Recognition of a helical surface on a TetR-like protein by a minibinder

An aspartate on the target met the binder's backbone just where the binder's second helix began. From there, that helix ran across a mostly hydrophobic surface, with the third helix alongside. The target was the tetracycline repressor YgfC-like C-terminal domain-containing protein of Peptostreptococcus anaerobius, and the binder was a 64-residue minibinder. All structures and effects on binding described here are a model's predictions, plausible perhaps, but not measured.

Target sequence: MPKETFYNLNEDKKTLIEKALIKEFESNPLCEATVKNIVEDLNISRGSFYQYFYSLEESYFYILDKFTGEVHSLFLNLLEKNKGNINKTLEDYGRELADEIFKGEYYYIYRNKFLYWNMSLDRDWKQYVASNSKACEGNYGESEQVHYLGALVHSLMQRLFLEEWSKEEFVDHYSLYVKWIIGGIGR

Starting binder: MSEAERLLRQMENAKSYEAFFLLFMTLLAELQNNDDDDDDDDDDDEEIFEEALRIAKEFMRRRR

In silico complex, binder last:
Amino acid sequence: MPKETFYNLNEDKKTLIEKALIKEFESNPLCEATVKNIVEDLNISRGSFYQYFYSLEESYFYILDKFTGEVHSLFLNLLEKNKGNINKTLEDYGRELADEIFKGEYYYIYRNKFLYWNMSLDRDWKQYVASNSKACEGNYGESEQVHYLGALVHSLMQRLFLEEWSKEEFVDHYSLYVKWIIGGIGR
Amino acid sequence: MSEAERLLRQMENAKSYEAFFLLFMTLLAELQNNDDDDDDDDDDDEEIFEEALRIAKEFMRRRR
Repeated sequence: MPKETFYNLNEDKKTLIEKALIKEFESNPLCEATVKNIVEDLNISRGSFYQYFYSLEESYFYILDKFTGEVHSLFLNLLEKNKGNINKTLEDYGRELADEIFKGEYYYIYRNKFLYWNMSLDRDWKQYVASNSKACEGNYGESEQVHYLGALVHSLMQRLFLEEWSKEEFVDHYSLYVKWIIGGIGR
Repeated sequence: MSEAERLLRQMENAKSYEAFFLLFMTLLAELQNNDDDDDDDDDDDEEIFEEALRIAKEFMRRRR
């Protein structure tokens, strides 16, 4: 979790820091990103960076969570429109997700995430998410349905970037996966 | 207190978008699993779902 010093900044300064983080993580996957590039862009010291974040990885997770939140809000808005009908929402979501991913900064942030994600980073990310859900530890519940859908979306996103799909190709593969989620793979 | 009501409180306290979304999706799964018994359960499920949406809107507004 970012430090209180970061959250207590005025909105203009938080926005400047966020822009510098986005610029770095658009250009470089986490393994190639550096605190040096970020602090040079902001014209601040490395010490100042560490007043805001415990590590480069934490600043990356902060940006990743922010982008993920915007993508998830699309799903929640559709779910409200569809009055909680999950199947209808899954069917409608593909085009909106594609439109959002193929916007410039979203595309490269997600490309760098999905091409360079590994088990060590996944463990750290899950710890980051858990620490931001409760003051004390303890697992919040996670259903097998949520895990199942998450695994399939993750696979689609990896294939998008590994196989270099166009937006239209992504929508087609997404629609096929949703067809199987709703109707079963055997039909 | 039901598991759904517990999830609603956890959603109010979530501090990241991912944590919030995972809790929300877990709530949906919980409501789906409970829908086969009584008409009274259906009414409660709708109220819980609407409350979850209200919490989601507030969460998004506060973090923008």

Each candidate was made from, and compared with, the best design so far, called the reference. Mutations were always in the binder, and the first reference was the starting design.

1. The first candidate had asparagine in place of Tyr17 and tyrosine in place of Phe49. Tyr17 had rested on the target's Asp65, Lys66 and Gly69, and Phe49 on its Leu79 and Gly84. Predicted binding was essentially unchanged, and the reference stayed. Asn17 left Lys66 but kept the backbone hydrogen bond to Asp65 and added a bond to that residue's backbone. Tyr49 gave up Leu79 and hydrogen-bonded to the backbone of Gly84. The new bonds may simply have offset the lost packing.

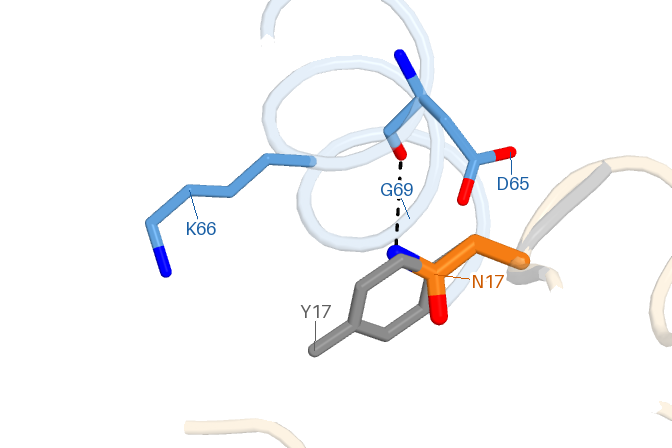
Asparagine in place of Tyr17 beside the target's Asp65, Lys66 and Gly69, with the old side chain gray, the new one orange and target residues blue. The close-ups each come from a single predicted structure, whose polar contacts are dashed; the discussion ignores those that don't recur across predictions.

2. Glutamate was put in place of Ala19, which grazed the target's Val129 and Ser133, and valine in place of Leu23, which lay on its Tyr140. Computed binding held level, and neither was kept. Glu19 packed against the target's Ala130 and hydrogen-bonded to Ser131, while Val23 made no lasting contact. The binder's nearby loop shifted from the target's Asn132 to Ser131, apparently exchanging one set of contacts for an equivalent one.

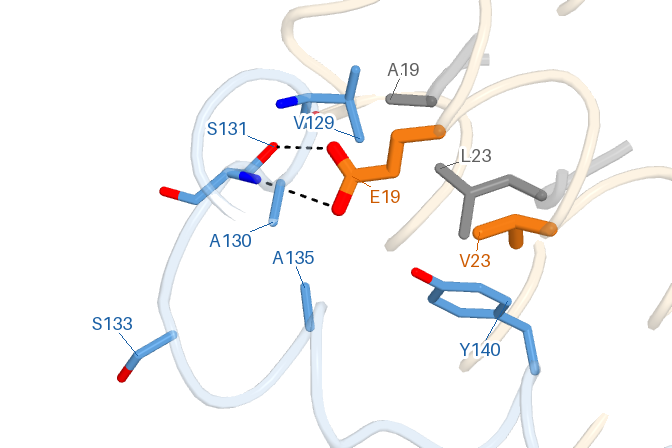
Glutamate in place of Ala19 and valine in place of Leu23, with the target's Val129, Ser131, Ser133 and Tyr140.

3. This candidate carried valine in place of Ser16 and methionine in place of Glu18. Ser16, in the loop before the second helix, had touched the target's Asn132. Glu18 had lain against the target's Trp125 and Val129, its backbone bonded to Asp65. The result was a large predicted loss, and the pair was discarded. The model could not place the binder reliably, so no contacts explained it. Serine often caps the start of a helix, which valine cannot do, but either mutation could have been responsible.

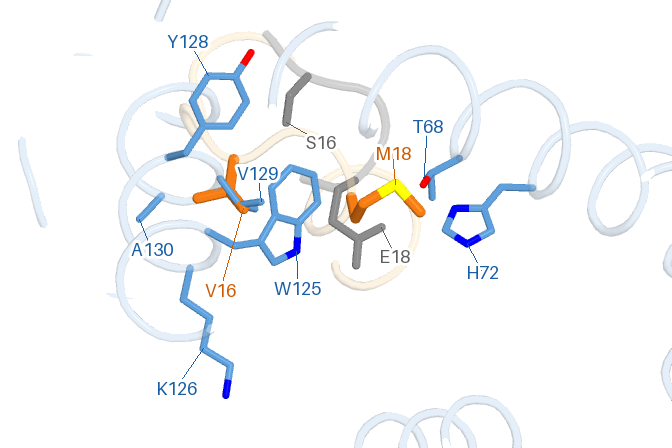
Valine in place of Ser16 and methionine in place of Glu18, laid onto the reference pose near the target's Trp125, Tyr128 and Val129.

4. Phenylalanine went in place of Ala19, with its faint contact to the target's Val129 and Ser133, and leucine in place of Phe24, which covered the target's Leu76 and Leu79. Computed binding went down, and the reference stood. Phe19 packed on Val129, Ser133 and Tyr140, but Leu24 reached only Leu76, and the binder's Met25 lost the target's Val146. Thinner packing at the centre may have outweighed the additions at the edge.

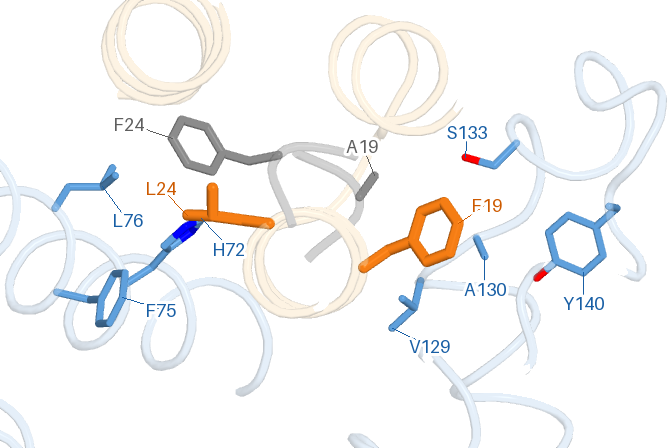
Phenylalanine in place of Ala19 and leucine in place of Phe24, with the target's Leu76, Leu79, Val129 and Tyr140.

5. Methionine in place of Ala19, still only brushing the target, was paired with isoleucine in place of Lys57, which formed a salt bridge from the third helix to the target's Glu80. The candidate was a poorer predicted binder and was dropped. Met19 reached the target's Val129 and Cys136, and Ile57 traded the bridge for packing on Leu76. A bulky hydrophobic residue at 19 had again accompanied a loss, though again with a second mutation.

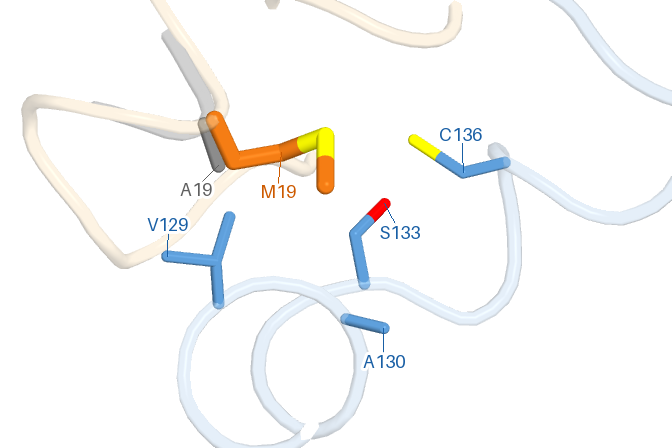
Methionine in place of Ala19 near the target's Val129, Ser133 and Cys136.

6. Histidine was placed at both Tyr17, which lay on the target's Asp65, Lys66 and Gly69, and Met60, which lay on its Ser73. Predicted binding improved, and this candidate became the reference. His17 kept the backbone bond to Asp65 and the packing on Asp65 and Gly69, but left Lys66. His60 only skimmed Gly69, Ser73 and Leu76. The contacts did not explain the gain, although compact polar rings might suit these rather polar spots.

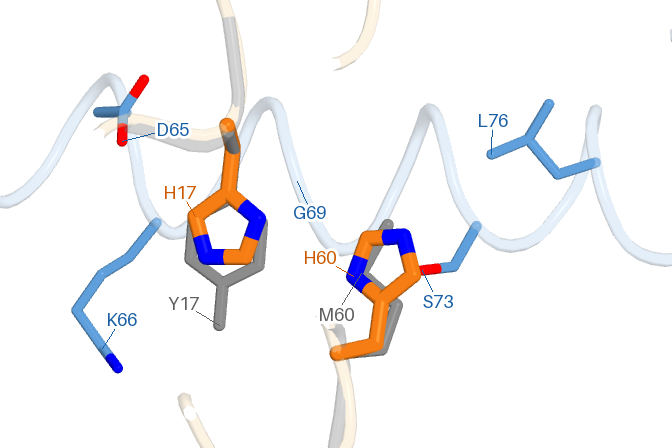
Histidine in place of Tyr17 and Met60, with the target's Asp65, Lys66, Gly69 and Ser73.

7. Glutamate was tried in place of Arg64, the binder's last residue, which had no persistent contact with the target. There was neither a predicted gain nor a loss, and arginine stayed. Glu64 just grazed the target's Glu11, and the binder's Gln32 met the target's Ile86. The chain end was probably too loosely engaged for its charge to matter.

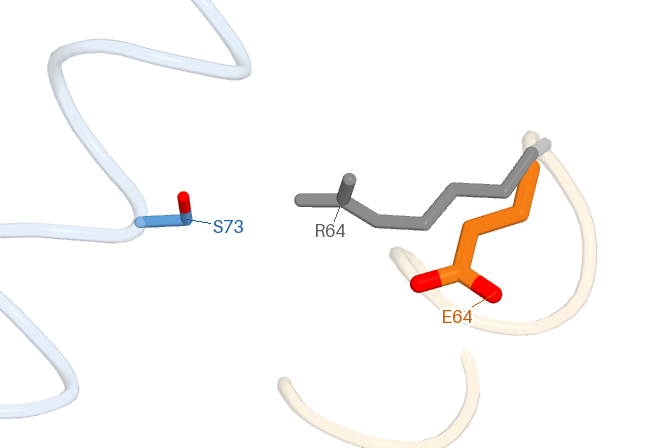
Glutamate in place of Arg64, with the target's Ser73.

8. Arginine was introduced in place of Met25, which packed on the target's Phe75 and Val146, along with glutamine in place of Leu53, which lay against its Glu80. Computed binding fell sharply, and both were rejected. No trustworthy pose emerged. Burying a charge against hydrophobic side chains is costly, which made Arg25 a likely cause, but Gln53 could also have weakened the binder's own helix packing.

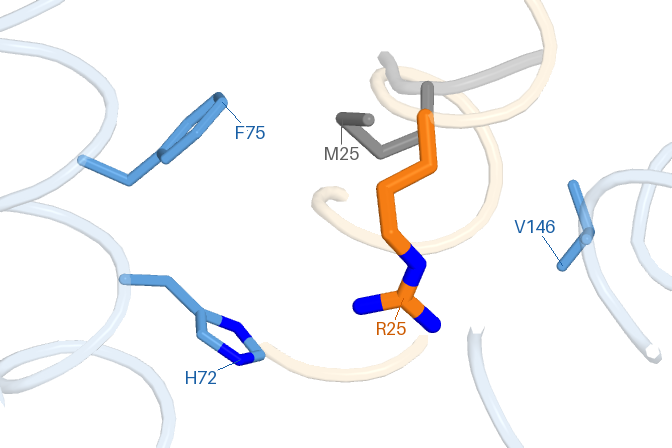
Arginine in place of Met25 near the target's His72, Phe75 and Val146.

9. Asparagine alone was put in place of Lys57, the salt-bridge partner of the target's Glu80. Predicted binding stayed about the same, as did the reference. Asn57 scarcely reached Glu80, so the bridge seemed to be worth little, as is common for ion pairs exposed to water. Its removal was therefore unlikely to be the whole explanation for candidate 5.

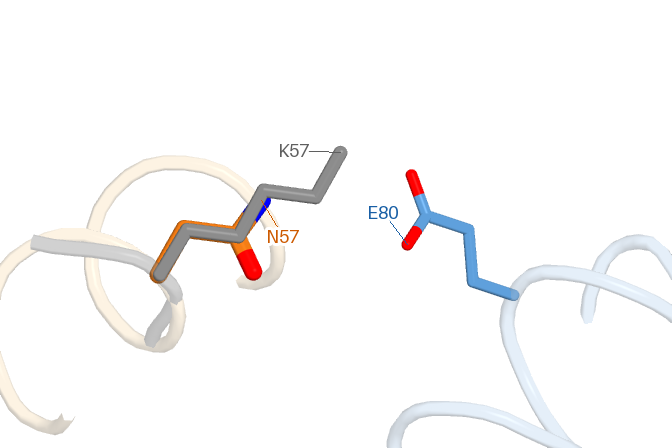
Asparagine in place of Lys57 beside the target's Glu80.

10. This candidate had leucine in place of Phe21 and tryptophan in place of Leu28. Phe21 had nestled among the target's His72, Phe75 and Leu76, and Leu28 against its Leu79 and Ile86. It was a much poorer predicted binder and went no further. Leu21 held only His72, while Trp28 kept Ile86 and exchanged Leu79 for Leu149. The binder's Met25 also came away from Phe75. Shrinking one central residue while enlarging another probably spoiled the fit, despite new peripheral contacts.

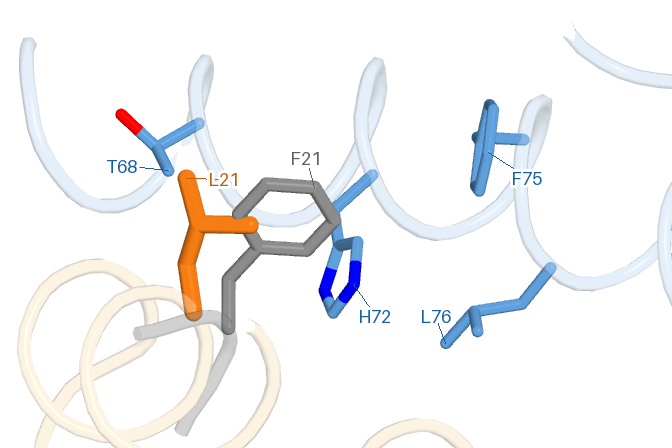
Leucine in place of Phe21, with the target's Thr68, His72, Phe75 and Leu76.

11. Histidine went in place of Arg64, which still had no steady partner. Computed binding barely moved, and the mutation was left behind. His64 lightly brushed the target's Lys66 and Glu70. As with glutamate, the terminus appeared indifferent to its side chain.

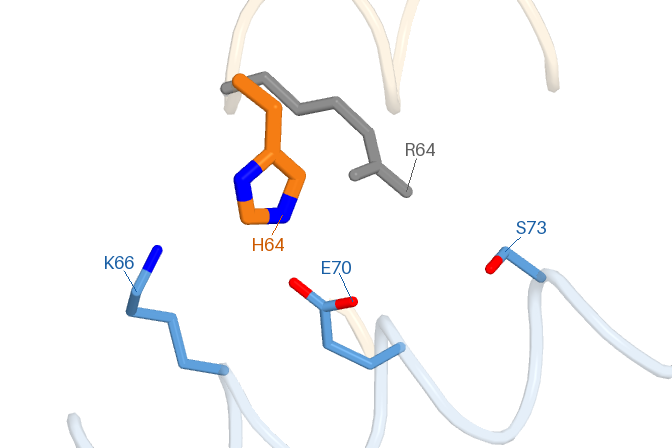
Histidine in place of Arg64 near the target's Lys66, Glu70 and Ser73.

12. Methionine was tried in place of His17, which sat on the target's Asp65 and Gly69. Predicted binding was reduced, so histidine remained. Met17 preserved those contacts and the backbone bond, and added Lys66, but the binder's Phe21 lost the target's Leu76 and its Leu22 lost Tyr140. A flexible, nonpolar chain may have seated the helix less well. Taken with asparagine and tyrosine, this suggested a preference for a compact polar residue here.

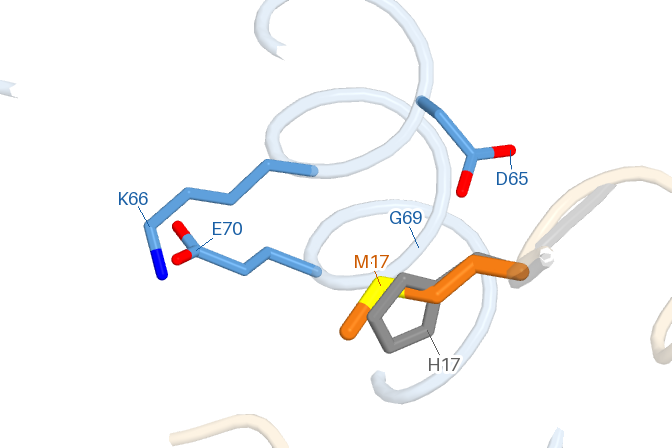
Methionine in place of His17 beside the target's Asp65, Lys66 and Gly69.

13. Tyrosine in place of Phe21 was combined with leucine in place of Phe24. The two rings had together covered the target's His72, Phe75, Leu76 and Leu79. A predicted loss followed, and the reference was retained. Tyr21 touched only His72 and Leu24 only Leu76, and the binder's Met25 lost the target's Val146. A hydroxyl may be hard to bury beside Phe75, but Leu24 had already featured in a loss, so the cause remained uncertain.

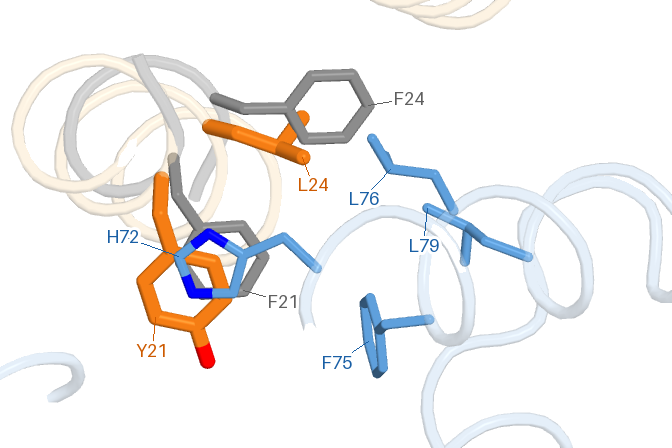
Tyrosine in place of Phe21 and leucine in place of Phe24, with the target's His72, Phe75, Leu76 and Leu79.

14. Tyrosine was put in place of the binder's Glu18, which lay against the target's Trp125 and Val129. Computed binding went up, making this the new reference. Tyr18 kept both contacts and the backbone bond to Asp65, and also reached Thr68. The binder's Ser16 now hydrogen-bonded to the target's Asp65 and, backbone to backbone, to Asn132. An aromatic ring presumably suited this largely nonpolar patch better than a carboxylate. Hydrophobicity alone might not suffice, since methionine here had been part of a heavy predicted loss.

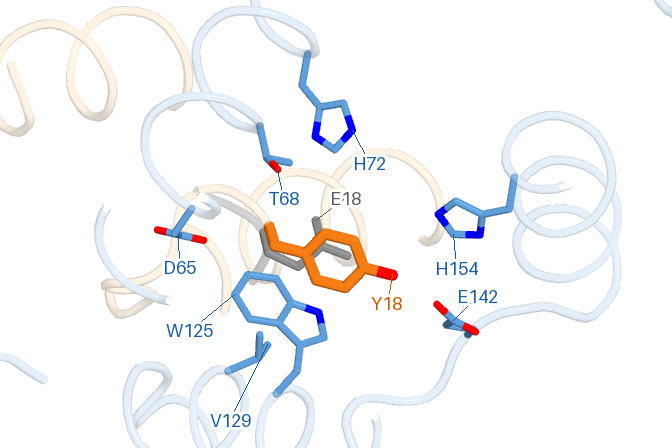
Tyrosine in place of Glu18, with the target's Asp65, Thr68, Trp125 and Val129.

15. Isoleucine went in place of Leu23, by now only grazing the target's Tyr140, and tryptophan in place of Phe24, which lay on its Leu76 and Leu79. Predicted binding was greatly reduced, and neither was carried forward. Ile23 packed on Tyr140, Trp24 retained both leucines, and the binder's Lys15 lost the target's Met1. These small differences did not account for the fall. Since valine at 23 had been tolerated, crowding by the larger indole was a reasonable guess.

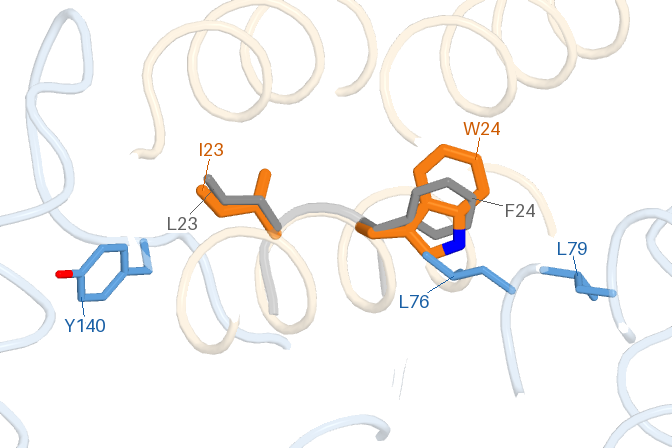
Isoleucine in place of Leu23 and tryptophan in place of Phe24, with the target's Leu76, Leu79 and Tyr140.

16. This candidate had threonine in place of Ser16, which hydrogen-bonded to the target's Asp65 and Asn132, and phenylalanine in place of Ala29, which hardly reached its Ser143 and Gln145. It was a better predicted binder and took over as the reference. Thr16 packed on Asp65 without the former hydrogen bonds. Phe29 settled among the target's Ile86, Gln145, Val146 and Leu149, while the binder's Met25 gave up Val146. Filling that hydrophobic recess was a plausible source of the gain, although neither mutation was tested alone.

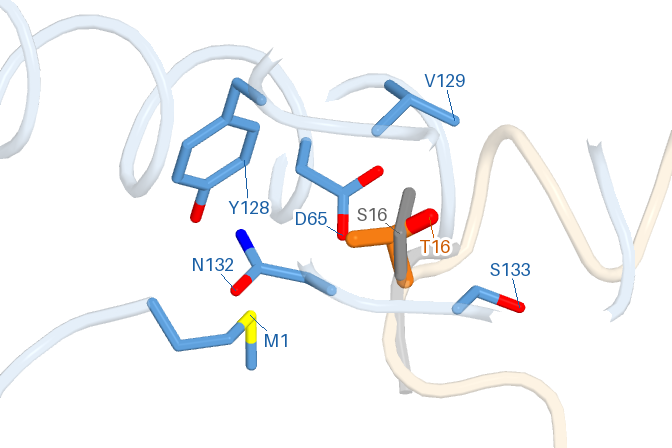
Threonine in place of Ser16 near the target's Asp65, Tyr128, Val129 and Asn132.

17. Glutamine was placed at Asn13, which brushed the target's Ser133, and arginine at Leu22, which brushed its Val146. Predicted binding was much as before, and the reference held. Gln13 only skimmed the target's Lys134 and Ala135. Arg22 packed on Val146 and formed a salt bridge with Glu142, while the binder's Tyr18 lost the target's Thr68. Once more, a peripheral ion pair seemed to count for little.

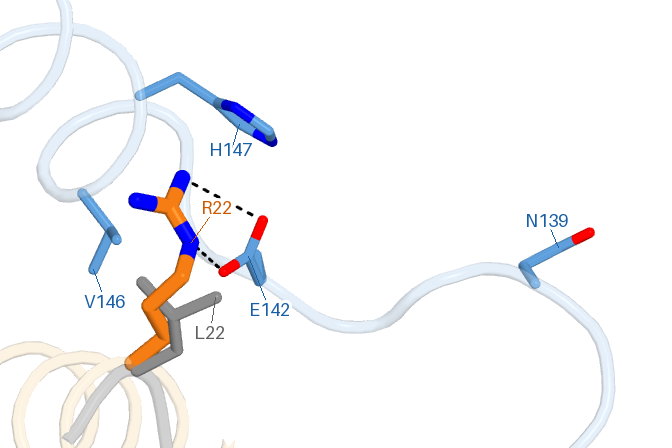
Arginine in place of Leu22 near the target's Asn139, Glu142, Val146 and His147.

The best design overall was candidate 16, which carried Thr16, His17, Tyr18, Phe29 and His60. It was a far better predicted binder than the starting design, and its interface was modelled with confidence.

Final binder: MSEAERLLRQMENAKTHYAFFLLFMTLLFELQNNDDDDDDDDDDDEEIFEEALRIAKEFHRRRR

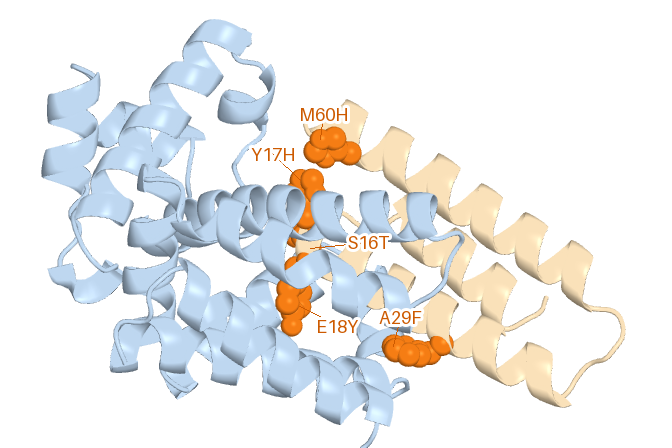
The final complex, with the target pale blue, the binder pale orange and the side chains that differ from the start as orange spheres.

The predictions favored a closely fitted hydrophobic face on the binder's second helix. Phe21 lay on the target's His72, Phe75 and Leu76, Phe24 on Leu76 and Leu79, Met25 on Phe75, and Leu28 on Leu79 and Ile86. Phe29 extended this face toward the target's Val146 and Leu149. Every candidate that made 21, 24, 25 or 28 smaller, larger or more polar was a poorer predicted binder, though each carried two mutations.

At the start of that helix, the predictions favored backbone hydrogen bonds to the target's Asp65, histidine rather than methionine at binder position 17, and an aromatic ring at 18 against the target's Trp125 and Val129. Serine or threonine served at 16, and His60 supplied a polar partner for the target's Ser73. Bulky hydrophobic residues at 19 and valine at 16 appeared only in predicted losses and were best treated with caution. Peripheral salt bridges and changes at the binder's terminus made little computed difference.